# Varying a nanobody against a bacterial DUF4180 protein

The target was a bacterial DUF4180 domain-containing protein.

Target sequence: MIDETRDIHGVRVLVCADTGPQLANEGDANTFLSLAWEQNANLVAIPVLRLADDFFRLRTGLAGQVIQKFVNYRLRLAVVGDVDRWAAQSAPMRDFVSEANRGRDVWFVASIAELETRLLSQRS

Starting nanobody, numbered sequentially along its chain: QLQLVESGGGLVQAGGSMRLSCAASGTIENMAVGWHRQAPGKQRELVAKIFLDVTKYDDSVKGRFTISRDNTKNTVYLQMNSLKVEDTAVYYCAAGYRGTNEWDYWGQGTQVTVSS

The predicted pose of the binder on its target:
């Protein structure tokens, strides 16, 4: 399995594989940002398996730090996979996911197919 | 707002070396920076770019040119070795926030002329 780029409804997406180094701290985001830049991607799709548990624990600040970095570099982020386990355990996490999904910068989607549907509906 | 100023161009003999500098009026740490060139009658082309710790080069300059960055001086460099007559062009520095080939800011350019 290897990280690959795909053009999805006019957006060049870096689709990260389930296997590979995890993002466990803010600095680890640089690996994803650099690869996206090398591949000319505008959006990075990171599977839940590539994110350490701390990402989903809002008190750690990791999600906020990573998202802010993506925003600063003007790259969109999609977290792909089942996050209901985390959202069921934390009302703040549930609210965070809902709010993110109403915007354009960060999406939490169950699958790449869902990401494709959302990108199509944006018409851009 | 952000201003980019190239320097270091001039006349050099084939086989020689030259170093270009691109000084930015503000921080470029969170930006991609690229050197482009335009030879007479040709389209402007990307020569080298740098983002974080990653560099990329056009095949025609790979192994001869090196892009580097000093964030404390807000300056990006292009070291050009083993210069060829076909490297003759106006060299432009450009910077952008996005992780693609979208360049928001451009310098005015510096002439590099390689004589045989």
């Amino acid at each position: 399995m290897i990280d690959e780029t795909r053009d999805i409804h006019g957006v060049r997406v870096l689709v990260c594989a389930d296997t590979g180094p995890q993002l466990a701290n803010e600095g680890d985001a640089n690996t994803f940002l650099s690869l996206a830049w090398e591949q000319n991607a505008n959006l990075v799709a990171i599977p839940v398996l590539r994110l350490a548990d701390d990402f989903f624990r809002l008190r750690t600040g990791l999600a906020g730090q990573v998202i802010q970095k993506f925003v600063n570099y003007r790259l969109r982020l999609a977290v792909v996979g089942d996050v209901d386990r985390w959202a069921a355990q934390s009302a703040p996490m549930r609210d965070f996911v809902s709010e993110a999904n109403r915007g354009r910068d960060v999406w939490f989607v169950a699958s790449i197919a869902e990401l494709e549907t959302r990108l199509l509906s944006q018409r851009s | 707002q952000l201003q980019l100023v190239e320097s270091g161009g001039g006349l050099v003999q084939a086989g020689g070396s030259m170093r270009l500098s691109c000084a930015a009026s503000g921080t470029i740490e969170n930006m991609a920076v690229g050197w482009h060139r335009q030879a007479p009658g040709k389209q402007r082309e990307l020569v080298a770019k740098i983002f974080l710790d990653v560099t990329k080069y056009d095949d025609s300059v790979k192994g001869r040119f090196t892009i580097s960055r000093d964030n404390t001086k807000n300056t990006v460099y292009l070291q050009m070795n083993s210069l060829k007559v076909e490297d003759t062009a106006v060299y432009y520095c450009a910077a952008g926030y996005r992780g693609t080939n979208e360049w928001d800011y451009w310098g005015q350019g510096t002439q590099v002329t390689v004589s045989s």

Nothing was measured in the laboratory: all structures and binding effects were computed predictions.

## Binder loops around target Trp37, Tyr73 and Arg74

Trial 1 made p.Tyr97Phe in the binder's CDR3, where the tyrosine rested against target Arg74. Given this substitution, the binder was predicted to bind about as well as before, so the starting design remained the reference for comparison. Phe97 also lay against Arg74, suggesting that the contact did not need the hydroxyl.

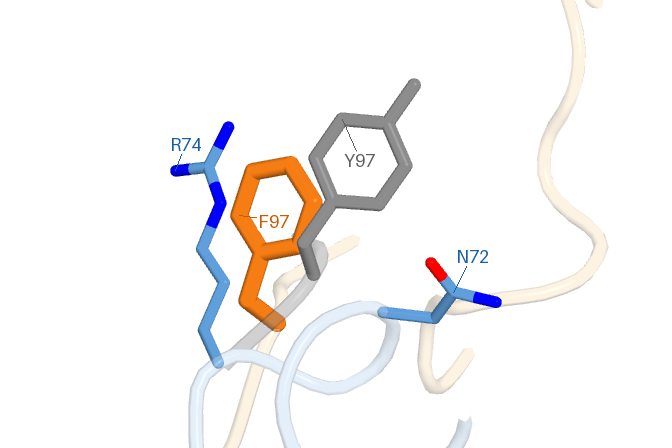
Binder p.Tyr97Phe near target Asn72 and Arg74, with the old side chain gray, the new one orange and target residues blue. Throughout, dashed lines are the polar contacts of just the one model drawn; the description keeps to bonds found in a majority of the models.

Trial 2 combined p.Leu52Ser in CDR2 with p.Asn101His in CDR3. Leu52 had packed against target Asn30 and Tyr73, while Asn101 only grazed target Asn40. In the model, the pair seemed to hurt binding, and it was dropped. The variant could not be placed reliably on the target. Losing leucine's nonpolar surface was a plausible cause, but the two effects could not be separated.

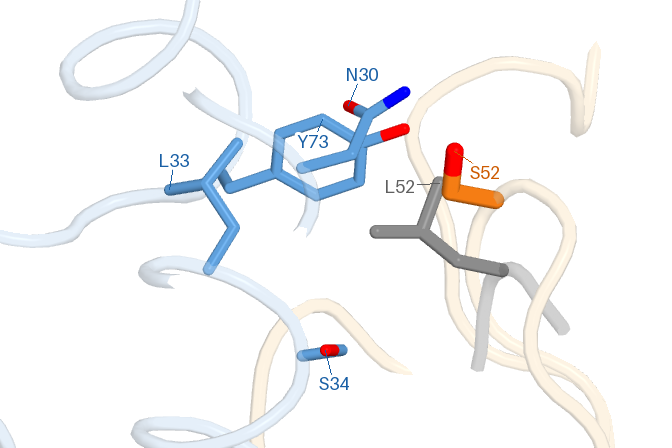
Binder p.Leu52Ser beside target Asn30, Leu33, Ser34 and Tyr73.

Trial 3 introduced p.Val54Gln in CDR2, where the valine touched target Trp37 and Glu38. With glutamine there, affinity was expected to hold steady, and the reference stood. Gln54 met target Ser34 instead, and binder Lys56 gained a salt bridge to target Glu38. The gains may have offset the lost packing.

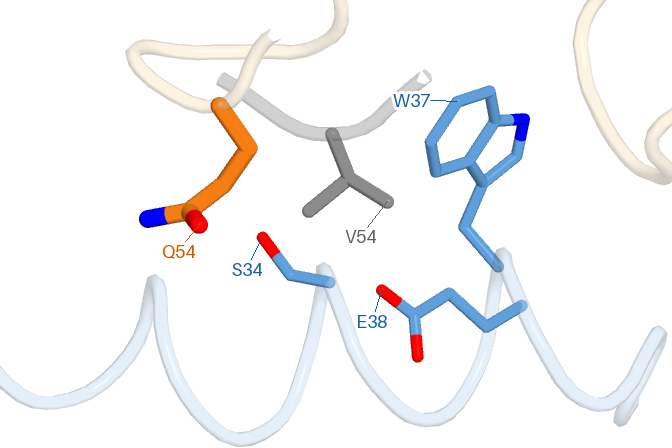
Binder p.Val54Gln with target Ser34, Trp37 and Glu38.

Trial 4 reversed a CDR3 charge with p.Arg98Glu. The arginine had only brushed target Trp37 and Arg74. A binder given this substitution was predicted to bind worse than the reference. No dependable pose emerged, but a carboxylate may have been costly to bury near the nonpolar ring of target Trp37.

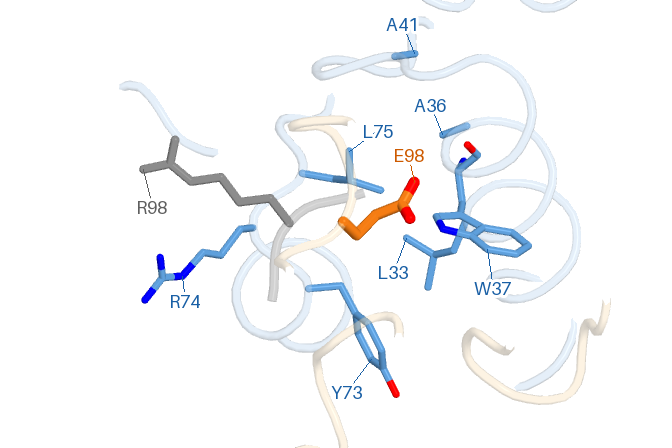
Binder p.Arg98Glu among target residues including Ala36, Trp37, Arg74 and Leu75.

Trial 5 placed p.Glu29Thr in CDR1, where the glutamate scarcely reached target Tyr73. The substitution looked neutral in the prediction and was not kept. Thr29 made equally little contact, so this position probably lay too near the edge of the interface to matter much.

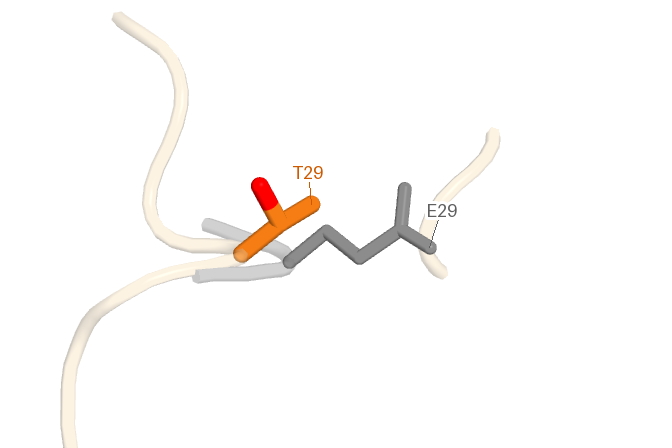
Binder p.Glu29Thr, with no target residue close enough to be drawn.

## CDR3 beside target Asn40, and the neighboring contacts

Trial 6 made p.Thr100Asn in CDR3, where the threonine lightly touched target Asn40. With the binder carrying asparagine, predicted affinity rose, and this variant became the reference. Asn100 packed against target Asn40 and formed a backbone hydrogen bond with it. The amide side chain may have helped the loop settle closer to this polar spot.

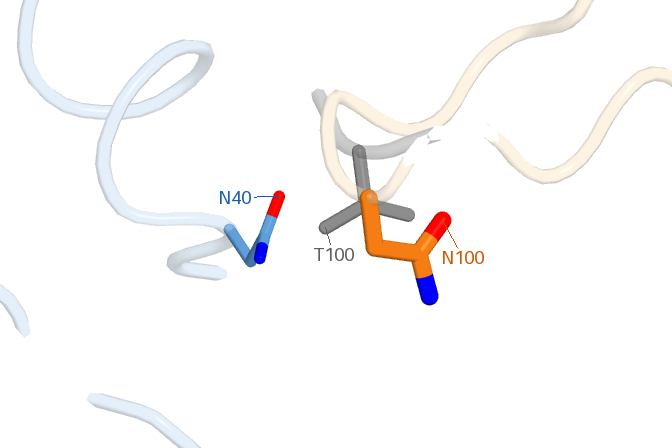
Binder p.Thr100Asn beside target Asn40, with the old binder laid onto the new pose.

Trial 7 applied p.Asn100Arg, replacing the residue that now packed and hydrogen-bonded with target Asn40. Given arginine, the binder was expected to bind less well than the new reference. Arg100 barely reached Asn40, and the hydrogen bond was gone. Its long, charged side chain probably fitted this short-range contact poorly.

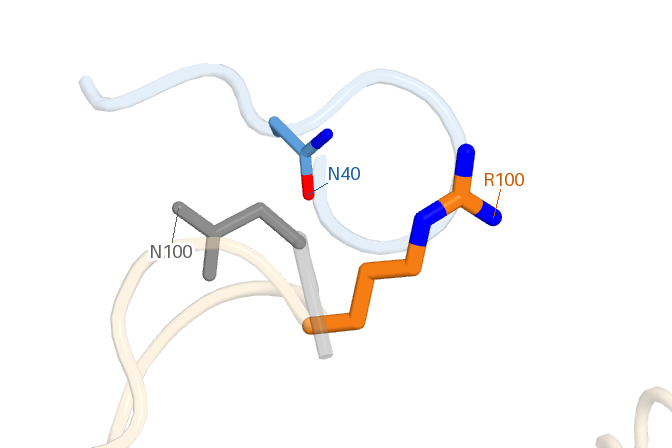
Binder p.Asn100Arg next to target Asn40.

Trial 8 returned to CDR2 with p.Val54Tyr. In the reference, the valine leaned on target Trp37. The substitution appeared to hurt modelled binding, and valine stayed. The complex had no trustworthy pose, but a rigid ring may have been too bulky where flexible glutamine had been tolerated.

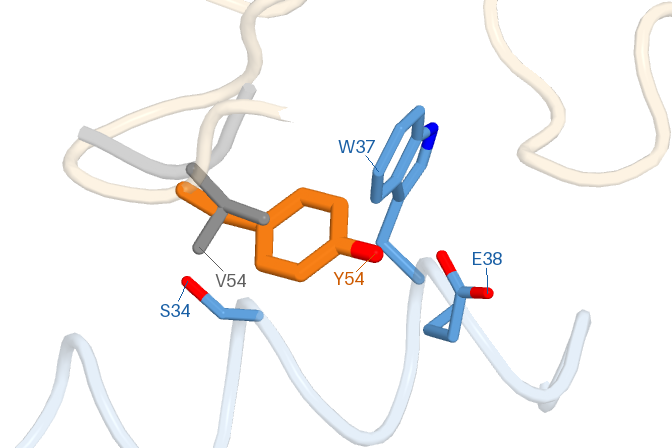
Binder p.Val54Tyr near target Ser34, Trp37 and Glu38.

Trial 9 made p.Tyr97Gln, replacing the CDR3 ring that lay against target Arg74. With glutamine in its place, affinity was predicted to fall. Gln97 held no lasting contact with the target, although binder Val54 picked up packing against target Ser34. Since phenylalanine had been tolerated, the likely requirement was an aromatic face for the arginine to rest on.

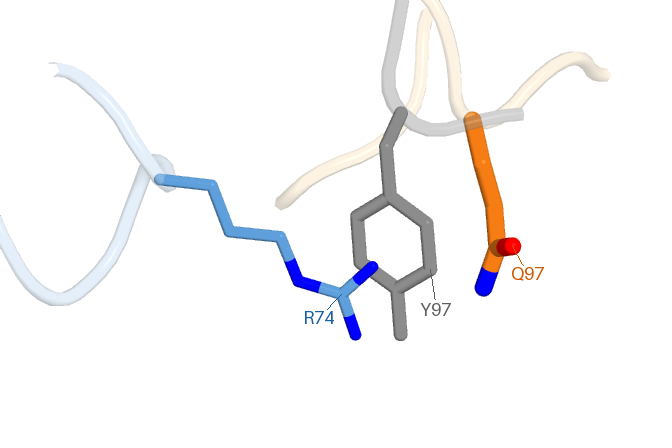
Binder p.Tyr97Gln beside target Arg74.

Trial 10 altered the same contact with target Arg74 through p.Tyr97Thr. The binder given threonine was computed to bind worse, so Tyr97 remained. Its placement on the target was uncertain, but a short, branched side chain presumably could not supply the ring's flat surface.

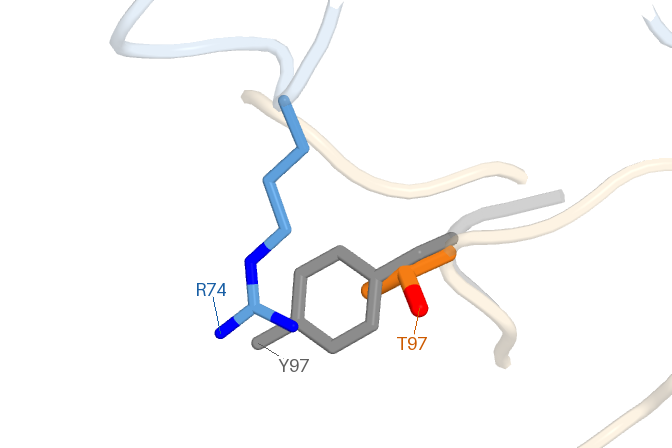
Binder p.Tyr97Thr near target Arg74, with the variant laid onto the earlier design's pose.

Trial 11 tested p.Asn100Ser at the residue that packed and hydrogen-bonded with target Asn40. In the model, serine seemed to weaken binding, and the reference was unchanged. Ser100 merely skimmed target Trp37 and Asn40, without the hydrogen bond. Polarity alone was apparently insufficient to reproduce asparagine's fit.

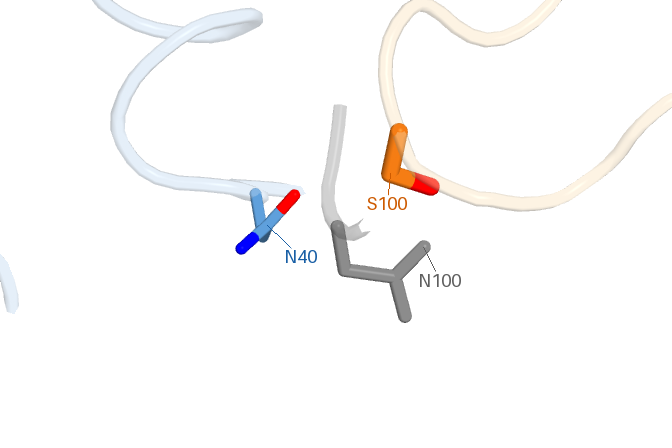
Binder p.Asn100Ser with target Asn40.

## CDR2 and CDR3 along the target's helices

Trial 12 paired p.Leu52Tyr with p.Gly99Lys. Leu52 sat among target Asn30, Leu33 and Tyr73, while Gly99 made glancing contact with target Trp37 and Asn40. With both substitutions present, predicted affinity fell sharply, and neither was kept. No reliable pose was found. The ring could have crowded the helices, or lysine could have strained a loop shape that needed glycine, but this trial could not distinguish the two.

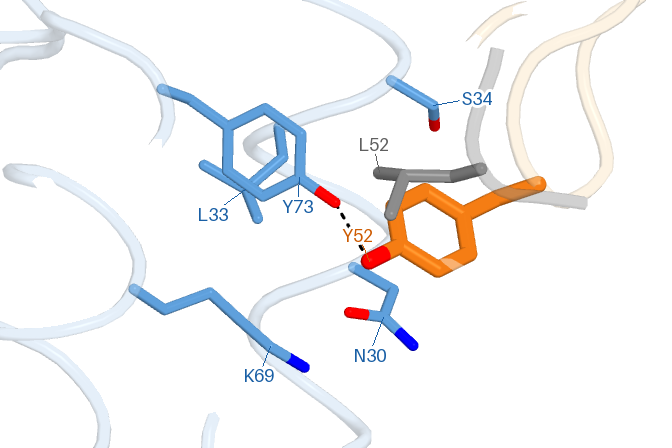
Binder p.Leu52Tyr among target Asn30, Leu33, Ser34, Lys69 and Tyr73.

Trial 13 made p.Leu52Phe alone, at the same contact with target Asn30, Leu33 and Tyr73. Given phenylalanine, the binder was predicted to bind far worse than the reference. It again lacked a well-defined pose. Because both side chains are hydrophobic, the likely problem was the ring's size and shape.

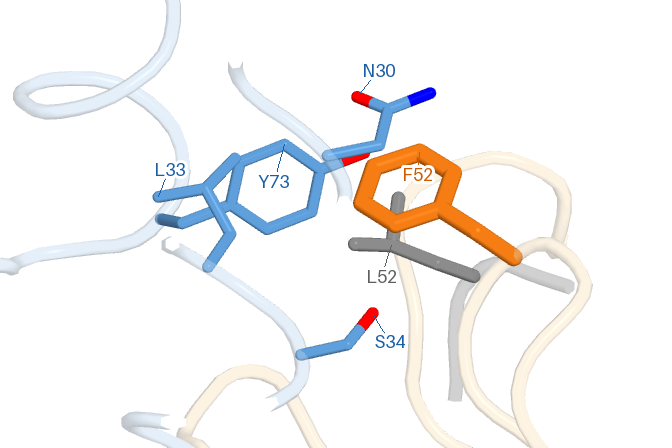
Binder p.Leu52Phe beside target Asn30, Leu33, Ser34 and Tyr73.

Trial 14 joined p.Lys56Ser in CDR2 with p.Asn100Tyr in CDR3. Lys56 had grazed target Glu38, and Asn100 had packed and hydrogen-bonded with target Asn40. Together the substitutions seemed to hurt computed binding, and they were set aside. Ser56 found no stable partner, while Tyr100 packed against Asn40 without the hydrogen bond. That loss echoed the other replacements of Asn100, though removing the lysine may also have contributed.

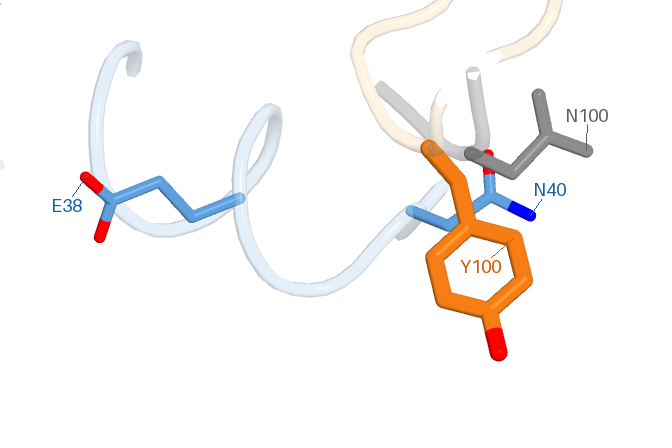
Binder p.Asn100Tyr near target Glu38 and Asn40.

Trial 15 combined p.Arg98Val and p.Asn100Ser in CDR3. Arg98 had hardly touched target Trp37, whereas Asn100 held its packing and hydrogen bond with target Asn40. For the binder carrying both, affinity was predicted to rise, and this variant became the reference. Val98 nestled against target Ala36, Trp37 and Leu75, binder Gly99 gained a backbone hydrogen bond to target Asn42, and Ser100 only brushed target Asn40. Serine alone had been unfavorable against the same reference in trial 11, so the gain pointed to valine, whose compact side chain probably suited this hydrophobic patch.

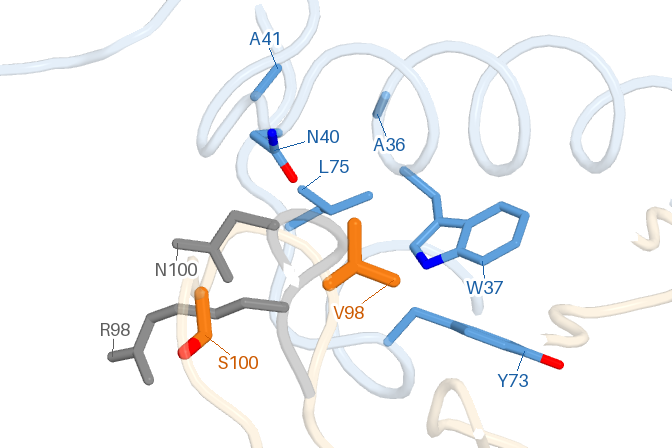
Binder p.Arg98Val and p.Asn100Ser with target residues including Ala36, Trp37, Asn40 and Leu75.

## CDR2 and CDR1 at target Tyr73

Trial 16 introduced p.Leu52Tyr by itself, where the leucine still contacted target Asn30, Leu33 and Tyr73. A binder given this substitution was expected to bind far worse, and leucine was retained. The model could not settle on a pose. As with phenylalanine, an aromatic ring probably overfilled the space, and here the penalty appeared without any change to binder Gly99.

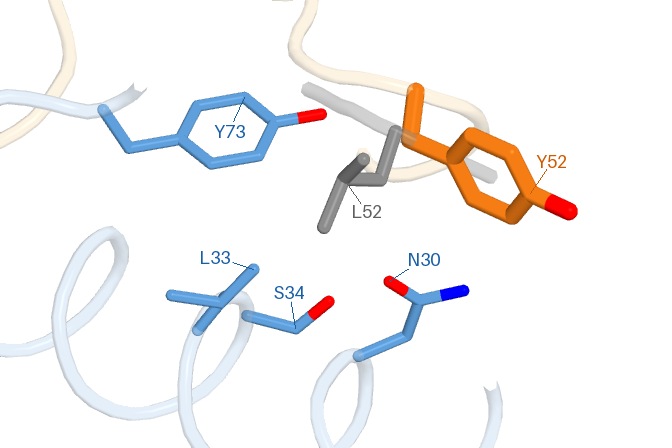
Binder p.Leu52Tyr beside target Asn30, Leu33, Ser34 and Tyr73.

Trial 17 made p.Asn30Tyr in CDR1. The binder's Asn30 had hydrogen-bonded to the backbone of target Asn72 and rested against target Tyr73. In the prediction, the substitution seemed to help binding, and the variant became the reference. Tyr30 hydrogen-bonded to Asn72 and packed against both target residues, while binder Asn101 gained a hydrogen bond to target Asn40. Tyrosine likely offered a broader packing surface while still providing a polar partner.

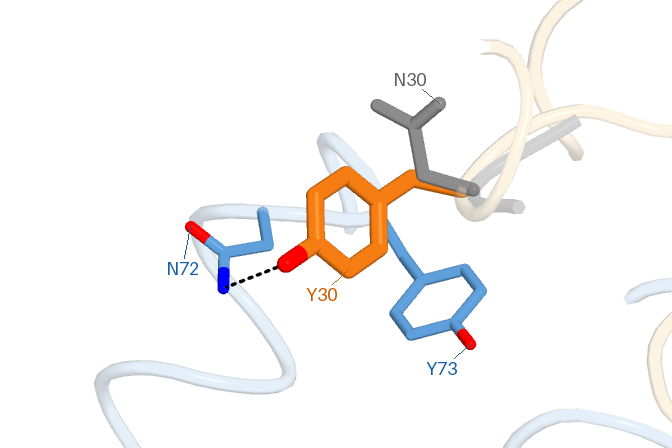
Binder p.Asn30Tyr with target Asn72 and Tyr73.

## The interface as a whole

The best design came from trial 17 and was predicted to bind far better than the start. It differed from the start by p.Asn30Tyr, p.Arg98Val and p.Thr100Ser, with position 100 having passed through asparagine.

Final sequence: QLQLVESGGGLVQAGGSMRLSCAASGTIEYMAVGWHRQAPGKQRELVAKIFLDVTKYDDSVKGRFTISRDNTKNTVYLQMNSLKVEDTAVYYCAAGYVGSNEWDYWGQGTQVTVSS

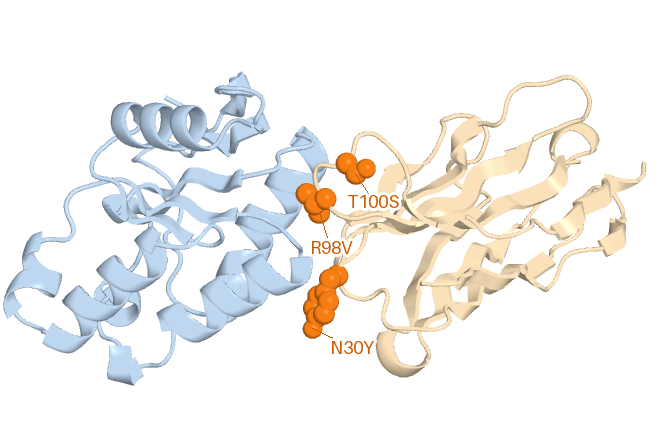
The final complex, with the target pale blue, the binder pale orange and side chains that differ from the start as orange spheres.

The predictions favored a binder that covered the target's helical surface around Trp37 and Tyr73. In the confidently modelled final complex, binder Ala32, Lys49, Phe51, Val54, Lys56 and Val98 surrounded target Trp37, while binder Tyr30, Phe51 and Leu52 met target Tyr73. Binder Gly99 and Asn101 added hydrogen bonds to the target loop bearing Asn40 and Asn42.

On the binder, the preferred side chains were tyrosine at 30 for packing and hydrogen bonding, leucine at 52, an aromatic ring at 97 against target Arg74, and a compact, nonpolar valine at 98. Asparagine did best at 100 while Arg98 was present, but it was never tested alongside Val98. Position 29 tolerated threonine, and position 54 tolerated glutamine.

The predictions argued against tyrosine at binder position 54, glutamine or threonine at 97, glutamate at 98, arginine in place of Asn100 and, most strongly, an aromatic ring at 52.